# Antibody variants against sarcosine oxidase subunit delta

The binder, an antibody Fv, covered a surface of *Streptomyces* sarcosine oxidase subunit delta made up of strands and loops near the N-terminus, together with neighbouring loop and helical residues. Aromatic side chains lay there among charged ones, many of them basic.

Target sequence: MPDYIHCPNCPEKKPQPFSKVGPQEARFINEARGVQDGHGWWRCESRTPKGRCLWVQPHWRQAKGFSLPETFR

Starting design: VH: QVQLQQSGPRLVRPSQTLSLTCAISGDSGDPWDYHWSWIRQSPSRGLEWLGRTFYYYGWLNDYAVSVKSRITVNPDTSRNQFTLQLNSVTPEDTALYYCARRHSNEPYFDIWGQGTLVTVSS VL: QSALTQPASVSGSPGQSITISCTGTSSNIGDDSDVSWYQQHPDKAPKVLLYEDSKRLSGVSSRFSGSKSGNTASLTISGLQAEDQADYHCSSYDEERGIVFGGGTKLTVL

Folding the sequences together gives this model.
């Protein structure tokens, strides 16, 4: 079930659609942050002229979030 | 201060539609920052989330799988309220019904209505 | 058949500490999930006490604390008082079901 959360990367103030990350995103998150549960993180699915938003975070824990590399667009 | 005030009938016959209204009063800020839910409580199932309405380029809905075929949650922005319709009720739908809101960025429901005990019986 | 399992009841005497457990599965309680706790007095709506496993809402006594390990979250109430007698509910996000609740725990202060 997708969820709608404010995204720090998106210019709109409205909540944006988030969904659970896929295996490639989870693997990158695990390596980048030294964690083992990147499969439980969420990604902003907002669309920009450049493509999909890159923001990922643990569900409501925005302060722990970061942007994926451009290759994930 | 924001308050949620519920209204609707307390007795519904089996096979009929249960309809409840939740009126929003006070300064709630931007309505799209919140998700507006219905939650019911019974001794056998405890608290059970039923569904929500929320704004994203128009009002959208998500419903619990257990009631998805029978439920509608509608916003009524002109009256600053939202409603629950649950079709084809049975005695198993007897419960204390709450409306509640949750900020998009928070995992919890911060404001609840007073509750409406709805009995489904013949 | 609540998605999260809580004991049906717990009891304690004034001044004692008690702990209420909330057990789920990897789909709803884990390291990167958030558990919330609600207090519900008779004939009242639930009131949130804790969120993000252990963070207290403004105005909530420090006697209420929370923790989480594996698939189990815990609410601890220290220095029990008569007004703590209530029902307590845990809540989390389930990957398939959305927000889910425990079956509730009735706390009796004797």
């Amino acid at each position: 079930m997708p969820d709608y959360i404010h995204c720090p990367n998106c210019p709109e103030k409205k909540p944006q659609p988030f969904s659970k990350v896929g295996p490639q995103e989870a693997r990158f998150i695990n390596e980048a942050r030294g964690v083992q549960d990147g499969h439980g993180w969420w990604r902003c699915e907002s669309r920009t002229p450049k493509g999909r938003c890159l923001w990922v975070q643990p569900h409501w824990r925005q302060a722990k979030g970061f942007s994926l590399p451009e290759t994930f667009r | 201060q924001v308050q949620l005030q519920q209204s609707g009938p307390r007795l519904v016959r089996p096979s009929q539609t249960l309809s409840l209204t939740c009126a929003i009063s006070g300064d709630s800020g931007d309505p799209w920052d919140y998700h507006w839910s219905w939650i019911r409580q019974s001794p056998s199932r405890g608290l059970e989330w039923l569904g929500r309405t929320f704004y994203y380029y128009g009002w959208l809905n998500d419903y619990a799988v257990s009631v998805k075929s029978r439920i509608t949650v509608n916003p009524d922005t002109s009256r600053n309220q939202f409603t629950l319709q649950l079709n084809s009720v049975t005695p198993e739908d007897t419960a204390l019904y709450y409306c509640a809101r949750r900020h998009s960025n928070e995992p919890y429901f911060d404001i609840w209505g007073q509750g409406t005990l709805v009995t489904v019986s013949s | 058949q609540s998605a999260l399992t809580q004991p049906a009841s717990v009891s304690g005497s004034p001044g004692q500490s008690i702990t209420i457990s909330c057990t789920g599965t990897s789909s709803n309680i884990g390291d990167d999930s958030d558990v919330s706790w609600y207090q519900q007095h008779p004939d009242k709506a639930p009131k949130v006490l804790l969120y993000e496993d252990s963070k207290r809402l403004s105005g909530v006594s420090s006697r209420f604390s929370g923790s989480k390990s594996g698939n189990t979250a815990s609410l601890t109430i220290s220095g029990l008082q008569a007004e703590d007698q209530a029902d307590y509910h845990c809540s989390s996000y389930d990957e398939e079901r959305g927000i889910v609740f425990g079956g509730g725990t009735k706390l009796t202060v004797l």

Residues are numbered sequentially along each chain, not by an antibody scheme. All structures and binding effects were predicted rather than measured, and could be mistaken.

At the start, the heavy chain lay mainly along target D3 to P17, and the light chain met target K20, G40, W42, H59 and R61. Both touched target W60. Each design below was made from, and compared with, the best one so far, called the working design.

## 1. Heavy E106→N

The binder carrying heavy E106→N was predicted to match the starting design in binding. This CDR-H3 residue only grazed target W60 as either acid or amide, suggesting that its charge mattered little. The mutation was not kept.

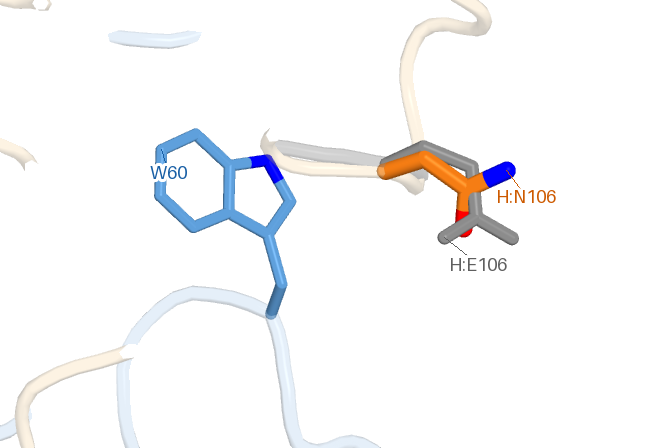
Heavy E106→N beside target W60, with the old side chain in gray, the new one in orange and the target in blue. Each close-up shows one of several predicted models, with close polar atoms joined by dashes; a bond that most other predictions lack is treated as absent in the text.

## 2. Heavy Y57→T

The predicted binding call for heavy Y57→T was essentially no change. In CDR-H2, tyrosine had hydrogen-bonded to target E12, whereas the shorter threonine merely brushed target K14. That bond appeared dispensable, perhaps because water could replace it. The working design retained tyrosine.

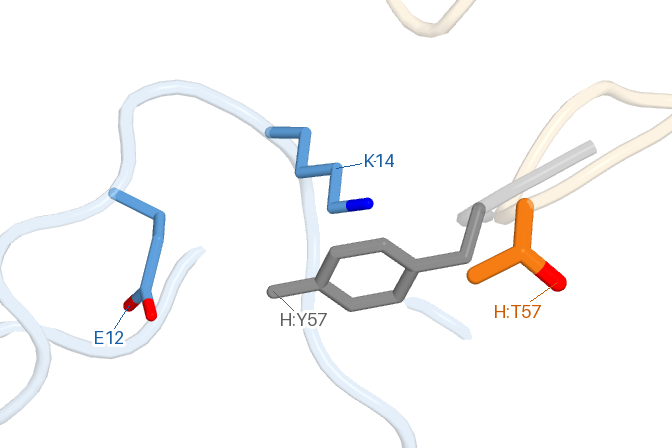
Heavy Y57→T with target E12 and K14.

## 3. Heavy S104→W and light E95→W

In terms of predicted binding, heavy S104→W with light E95→W was a step backward. The CDR-H3 serine had rested against target P15, and the CDR-L3 glutamate had formed a salt bridge with target K20. With both tryptophans, the binder could not be placed reliably. Added bulk or the lost charge pair could have been responsible, and both mutations were dropped.

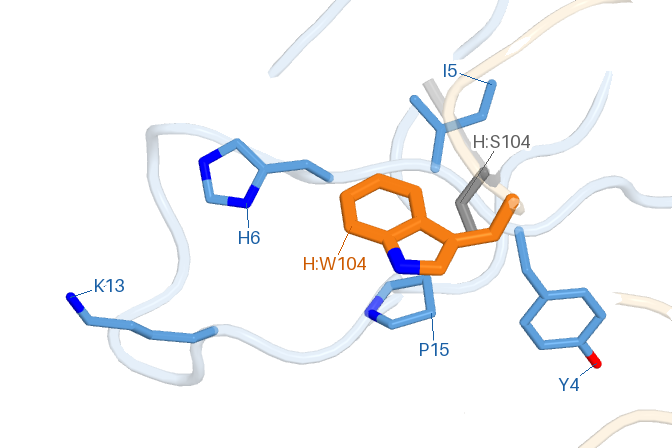
Heavy S104→W with target Y4, I5, H6, K13 and P15.

## 4. Light D32→Y

The binder carrying light D32→Y outperformed the working design in predicted binding. The CDR-L1 aspartate had touched target G40, while tyrosine lay against target K20 and W42, where its ring plausibly suited the lysine's hydrocarbon stem and the indole. Light D31 also gained contact with target D37 and H39, and light Y93 bonded to the backbone of target P2, although light D34 left target W60. The mutation was carried forward.

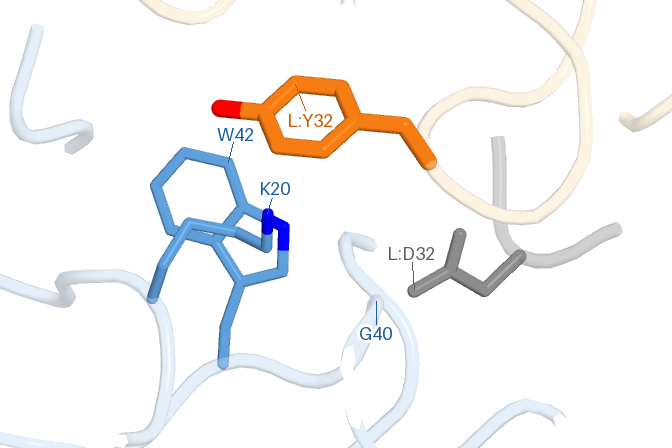
Light D32→Y with target K20, G40 and W42, the old binder laid onto the new pose.

## 5. Heavy R52→Y

The computed binding call for heavy R52→Y was a large loss. This CDR-H2 arginine had made a salt bridge with target D3 and a hydrogen bond to the backbone of target P2. The variant had no dependable binding pose, possibly because a neutral ring could not replace that charge pairing. Arginine stayed.

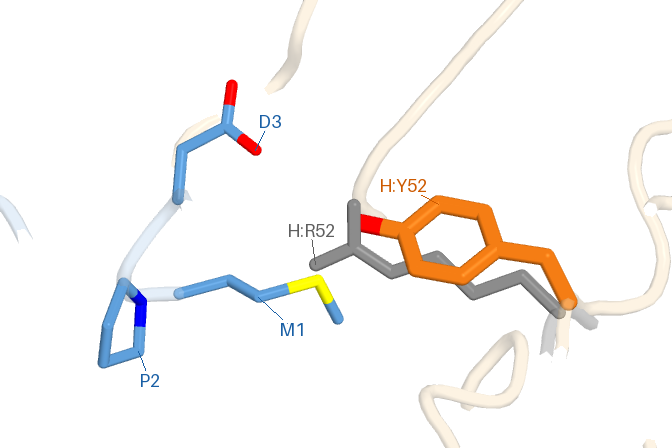
Heavy R52→Y with target M1, P2 and D3, the variant laid onto the earlier design's pose.

## 6. Heavy Y55→L

In terms of modelled binding, heavy Y55→L was an improvement. Neither residue at this CDR-H2 position made lasting contact with the target. Light Y93 gained packing against target M1, but the contacts did not clearly explain the result. Leucine joined the working design.

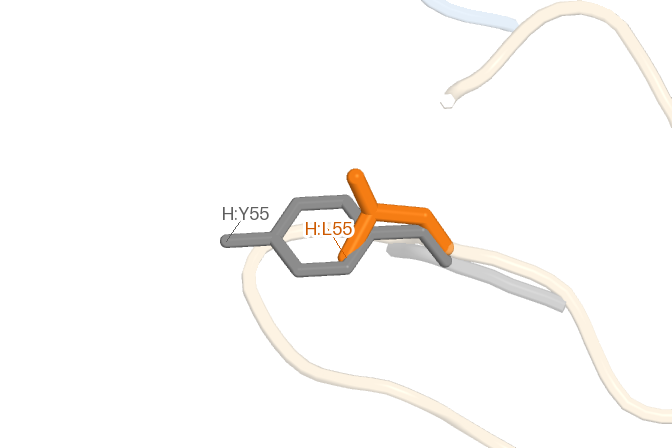
Heavy Y55→L, with no target residue near enough to be drawn.

## 7. Heavy N105→S and light Y93→E

The design carrying heavy N105→S and light Y93→E fell far below the working design in predicted binding. The CDR-H3 asparagine had packed against target H6 and bonded to its backbone. The CDR-L3 tyrosine had bonded to the backbone of target M1 and P2 and touched target M1, D3, W42, H59 and W60. No reliable pose emerged, and because two well-connected residues changed together, neither could be singled out. Both mutations were discarded.

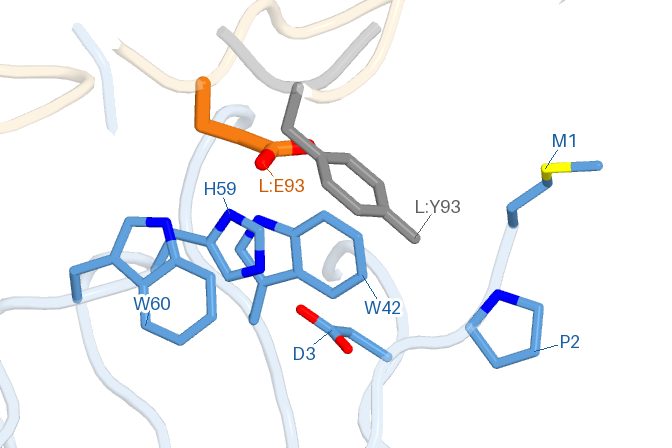
Light Y93→E with target M1, P2, D3, W42, H59 and W60.

## 8. Heavy P107→M

The predicted binding call for heavy P107→M was a large loss. Methionine packed against target W60 just as the CDR-H3 proline had, but light D31 lost its hold on target H39, and heavy W32 left target K13. Proline's compact, rigid ring may have set a loop shape that seated the rest of the binder. It was retained.

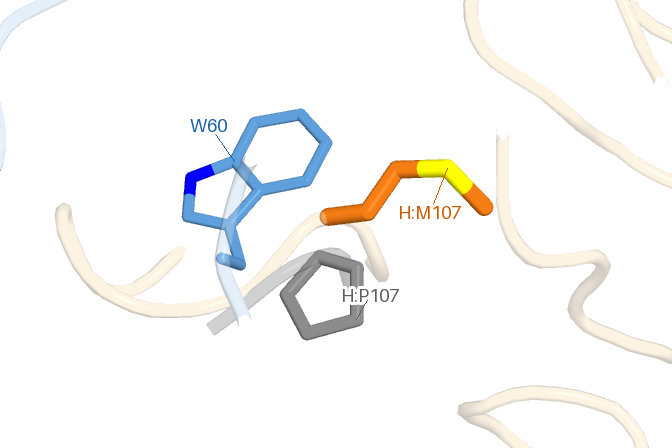
Heavy P107→M beside target W60.

## 9. Heavy Y56→L

In terms of computed binding, heavy Y56→L was a long step backward. The CDR-H2 tyrosine had spanned target Y4, K14, Q16 and P17. Leucine touched target Y4, K14 and P15 but no longer met Q16 or P17, and hydrogen bonds from heavy R52 to target P2 and heavy Y57 to target E12 disappeared. A shorter, purely nonpolar side chain seemed a poor fit for this partly polar patch, and it was not kept.

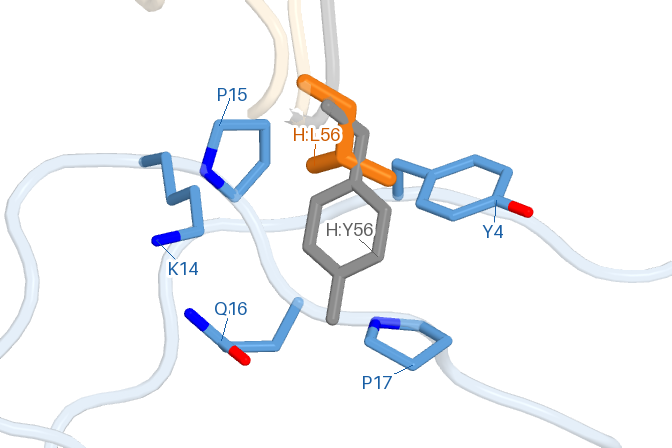
Heavy Y56→L with target Y4, K14, P15, Q16 and P17.

## 10. Heavy Y56→R

The binder carrying heavy Y56→R was predicted to bind better than the working design. Where tyrosine had offered only packing, arginine lay against target Y4 and P15 and hydrogen-bonded to target Q16 and the P15 backbone. A long stem tipped with hydrogen-bond donors probably served both the nonpolar and polar parts of the patch.

Elsewhere, heavy D30 gained a salt bridge with target K13, and heavy W32 and H35 gained hydrogen bonds to target H6 and Y4, respectively, while heavy S104 loosened from target P15 and W60. Arginine was carried forward.

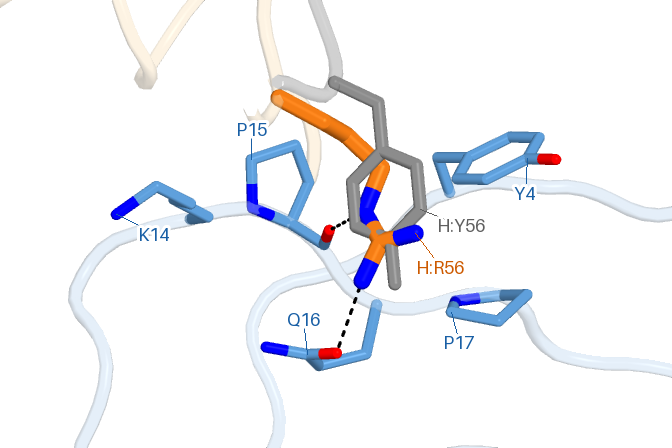
Heavy Y56→R with target Y4, K14, P15, Q16 and P17.

## 11. Light D31→E

The modelled binding call for light D31→E was a loss. The CDR-L1 aspartate had touched target D37 and H39 and hydrogen-bonded to the histidine. Glutamate kept only the D37 contact, and light Y32 shifted from target K20 and W42 to H39 and G40. With the charge unchanged, the extra length was the likely cause. Aspartate stayed.

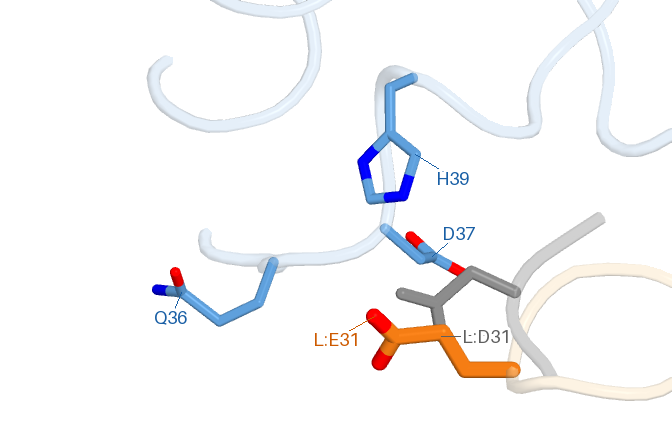
Light D31→E with target Q36, D37 and H39.

## 12. Heavy N105→F

In terms of predicted binding, heavy N105→F was a major setback. Asparagine had hydrogen-bonded to the backbone of target H6, which a phenylalanine side chain cannot do, and the variant could not be positioned with confidence. Together with design 7, this suggested a need for the amide's particular reach and polarity. The mutation was dropped.

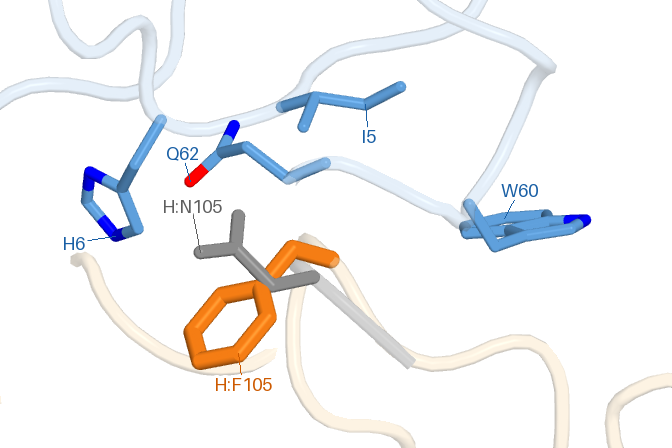
Heavy N105→F with target I5, H6, W60 and Q62, the variant laid onto the earlier design's pose.

## 13. Heavy P107→F

The design carrying heavy P107→F greatly underperformed the working design in computed binding. Proline had rested against target W60, and phenylalanine gave no trustworthy pose. As with methionine, a larger hydrophobic group apparently could not stand in for proline's shape, so proline remained.

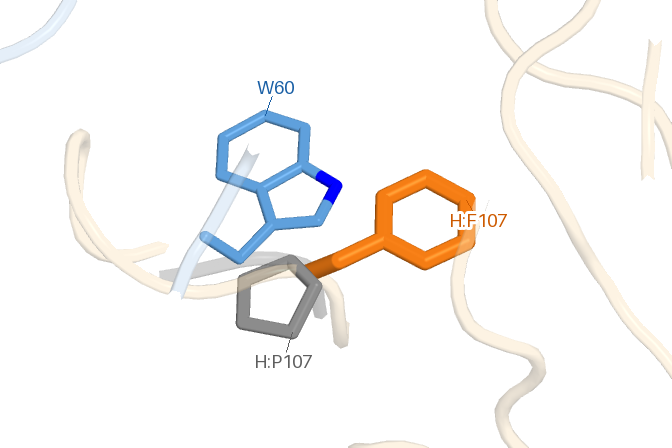
Heavy P107→F beside target W60.

## 14. Heavy S104→K

The predicted binding call for heavy S104→K was a large loss. Serine had sat just within reach of target Y4, I5, H6, P15 and W60, and the lysine variant had no reliable placement. The space was probably too tight for a long side chain, a reading also consistent with the tryptophan in design 3. Serine was retained.

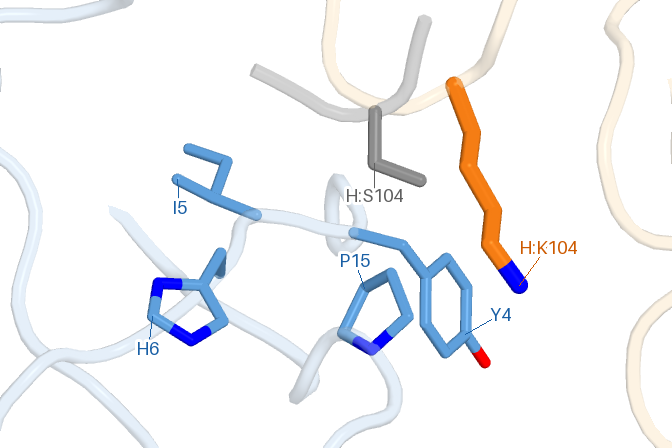
Heavy S104→K with target Y4, I5, H6 and P15.

## 15. Heavy D30→W and heavy Y57→E

In terms of modelled binding, heavy D30→W with heavy Y57→E was a large step backward. In CDR-H1, tryptophan gave up the aspartate's salt bridge with target K13 and found no stable partner. Glutamate traded the tyrosine's hydrogen bond to target E12 for a salt bridge with target K14. Heavy W32 also lost contacts with target H6, K14 and P15. The new charge pair apparently could not offset these losses, though the mutations' separate effects were unknown. Neither was kept.

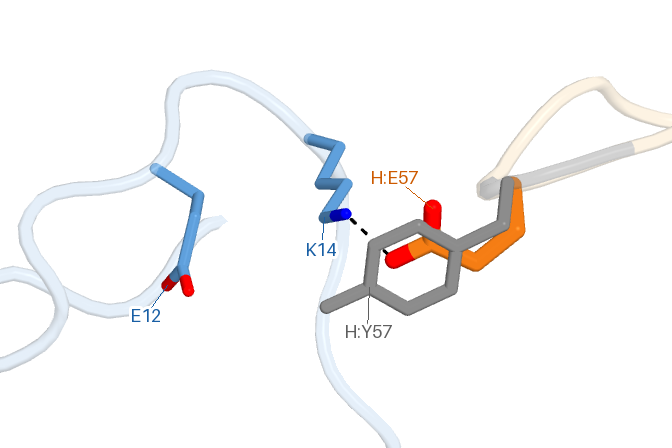
Heavy Y57→E with target E12 and K14.

## 16. Light S33→D

The binder carrying light S33→D outperformed the working design in predicted binding. The CDR-L1 serine had made no persistent contact, whereas aspartate hydrogen-bonded to target H59 and W60 and packed against the histidine. Light D34 regained target W60, and light Y32 exchanged target W42 for H39. The carboxylate plausibly reached donors that serine could not, and it was carried forward.

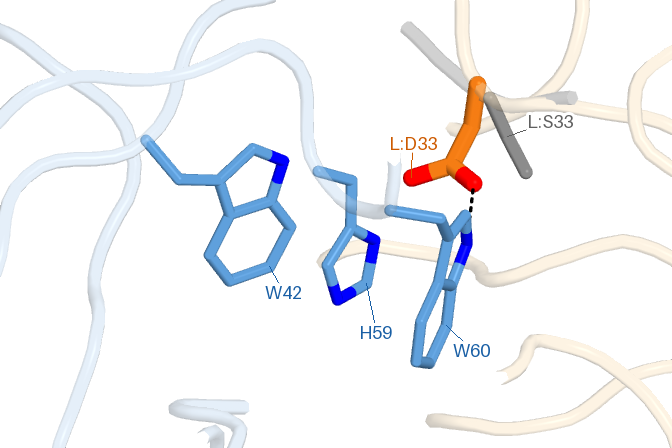
Light S33→D with target W42, H59 and W60.

## 17. Light E52→Y

The computed binding call for light E52→Y was a large loss. The CDR-L2 glutamate had lain against target R61 and bonded to it through its own backbone. Tyrosine touched target W60 and R61, but that bond vanished, as did the salt bridge from light D53 to target R61. The arginine seemed to favor acidic neighbours over extra aromatic packing. Glutamate stayed.

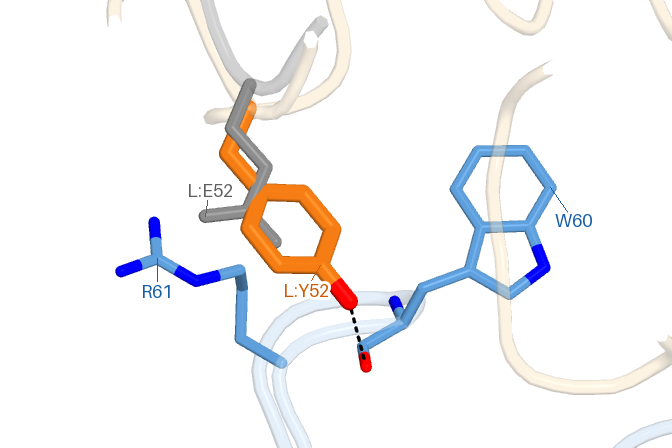
Light E52→Y with target W60 and R61.

## 18. Heavy W32→Y and heavy R102→K

In terms of predicted binding, heavy W32→Y with heavy R102→K was an improvement. In CDR-H1, tyrosine preserved the backbone hydrogen bond to target H6 and the packing against target K14 and P15, but not K13. In CDR-H3, arginine had paired with target D3 and packed against target W60, while lysine only skimmed W60. Heavy S104 gained a hydrogen bond to target H6. These contacts did not readily explain the gain, and neither mutation could be credited alone. Both were kept.

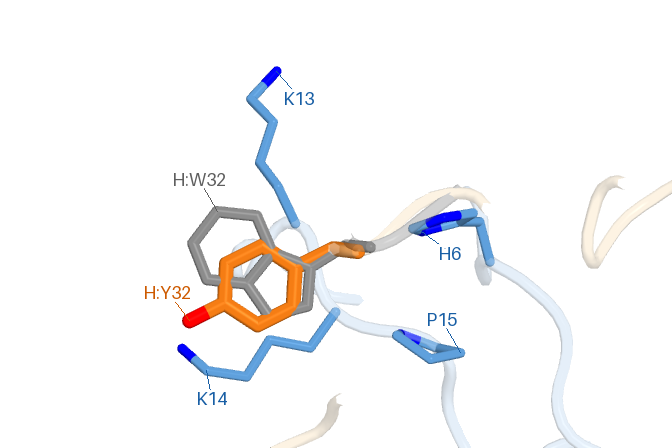
Heavy W32→Y with target H6, K13, K14 and P15.

## The final design

Design 18 was the best overall, with predicted binding far better than the start and a confidently modelled interface. It carried heavy W32→Y, Y55→L, Y56→R and R102→K, plus light D32→Y and S33→D.

Final sequence: VH: QVQLQQSGPRLVRPSQTLSLTCAISGDSGDPYDYHWSWIRQSPSRGLEWLGRTFLRYGWLNDYAVSVKSRITVNPDTSRNQFTLQLNSVTPEDTALYYCARKHSNEPYFDIWGQGTLVTVSS VL: QSALTQPASVSGSPGQSITISCTGTSSNIGDYDDVSWYQQHPDKAPKVLLYEDSKRLSGVSSRFSGSKSGNTASLTISGLQAEDQADYHCSSYDEERGIVFGGGTKLTVL

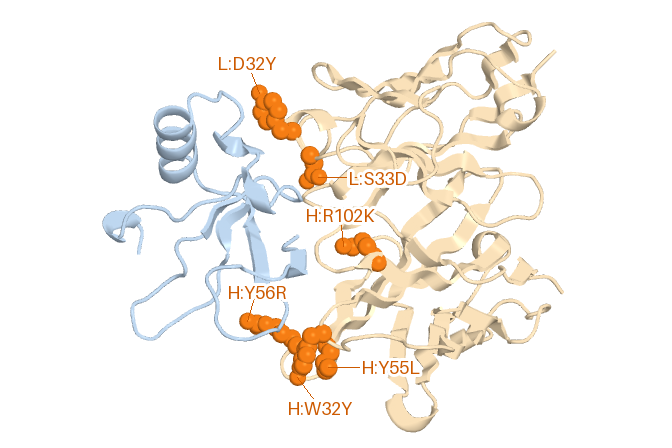
The final complex, with the target in pale blue, the binder in pale orange and side chains that differ from the start as orange spheres.

## What this target wants from a binder

On the heavy chain, the predictions favored R52 opposite target D3, and a long hydrogen-bond donor, R56, across target Y4 and P15 to P17. In CDR-H3 they favored compact residues: S104 and N105 bonding to target H6, and P107 against target W60. Heavy L55, and heavy Y32 and K102 as a pair, were preferred for less evident reasons.

On the light chain, the predictions favored acids facing basic and hydrogen-bonding groups: D31 at target K20 and H39, D33 at target H59 and W60, and D34, E52 and D53 around target R61. Tyrosines supplied the packing, with light Y32 ending up against target D37, H39 and G40, and light Y93 bridging the target's N-terminus, W42 and H59.

The predictions argued against enlarging heavy 104, 105 or 107, placing a shorter nonpolar residue at heavy 56, lengthening light D31, or exchanging the charge at position 52 of either chain for an aromatic ring.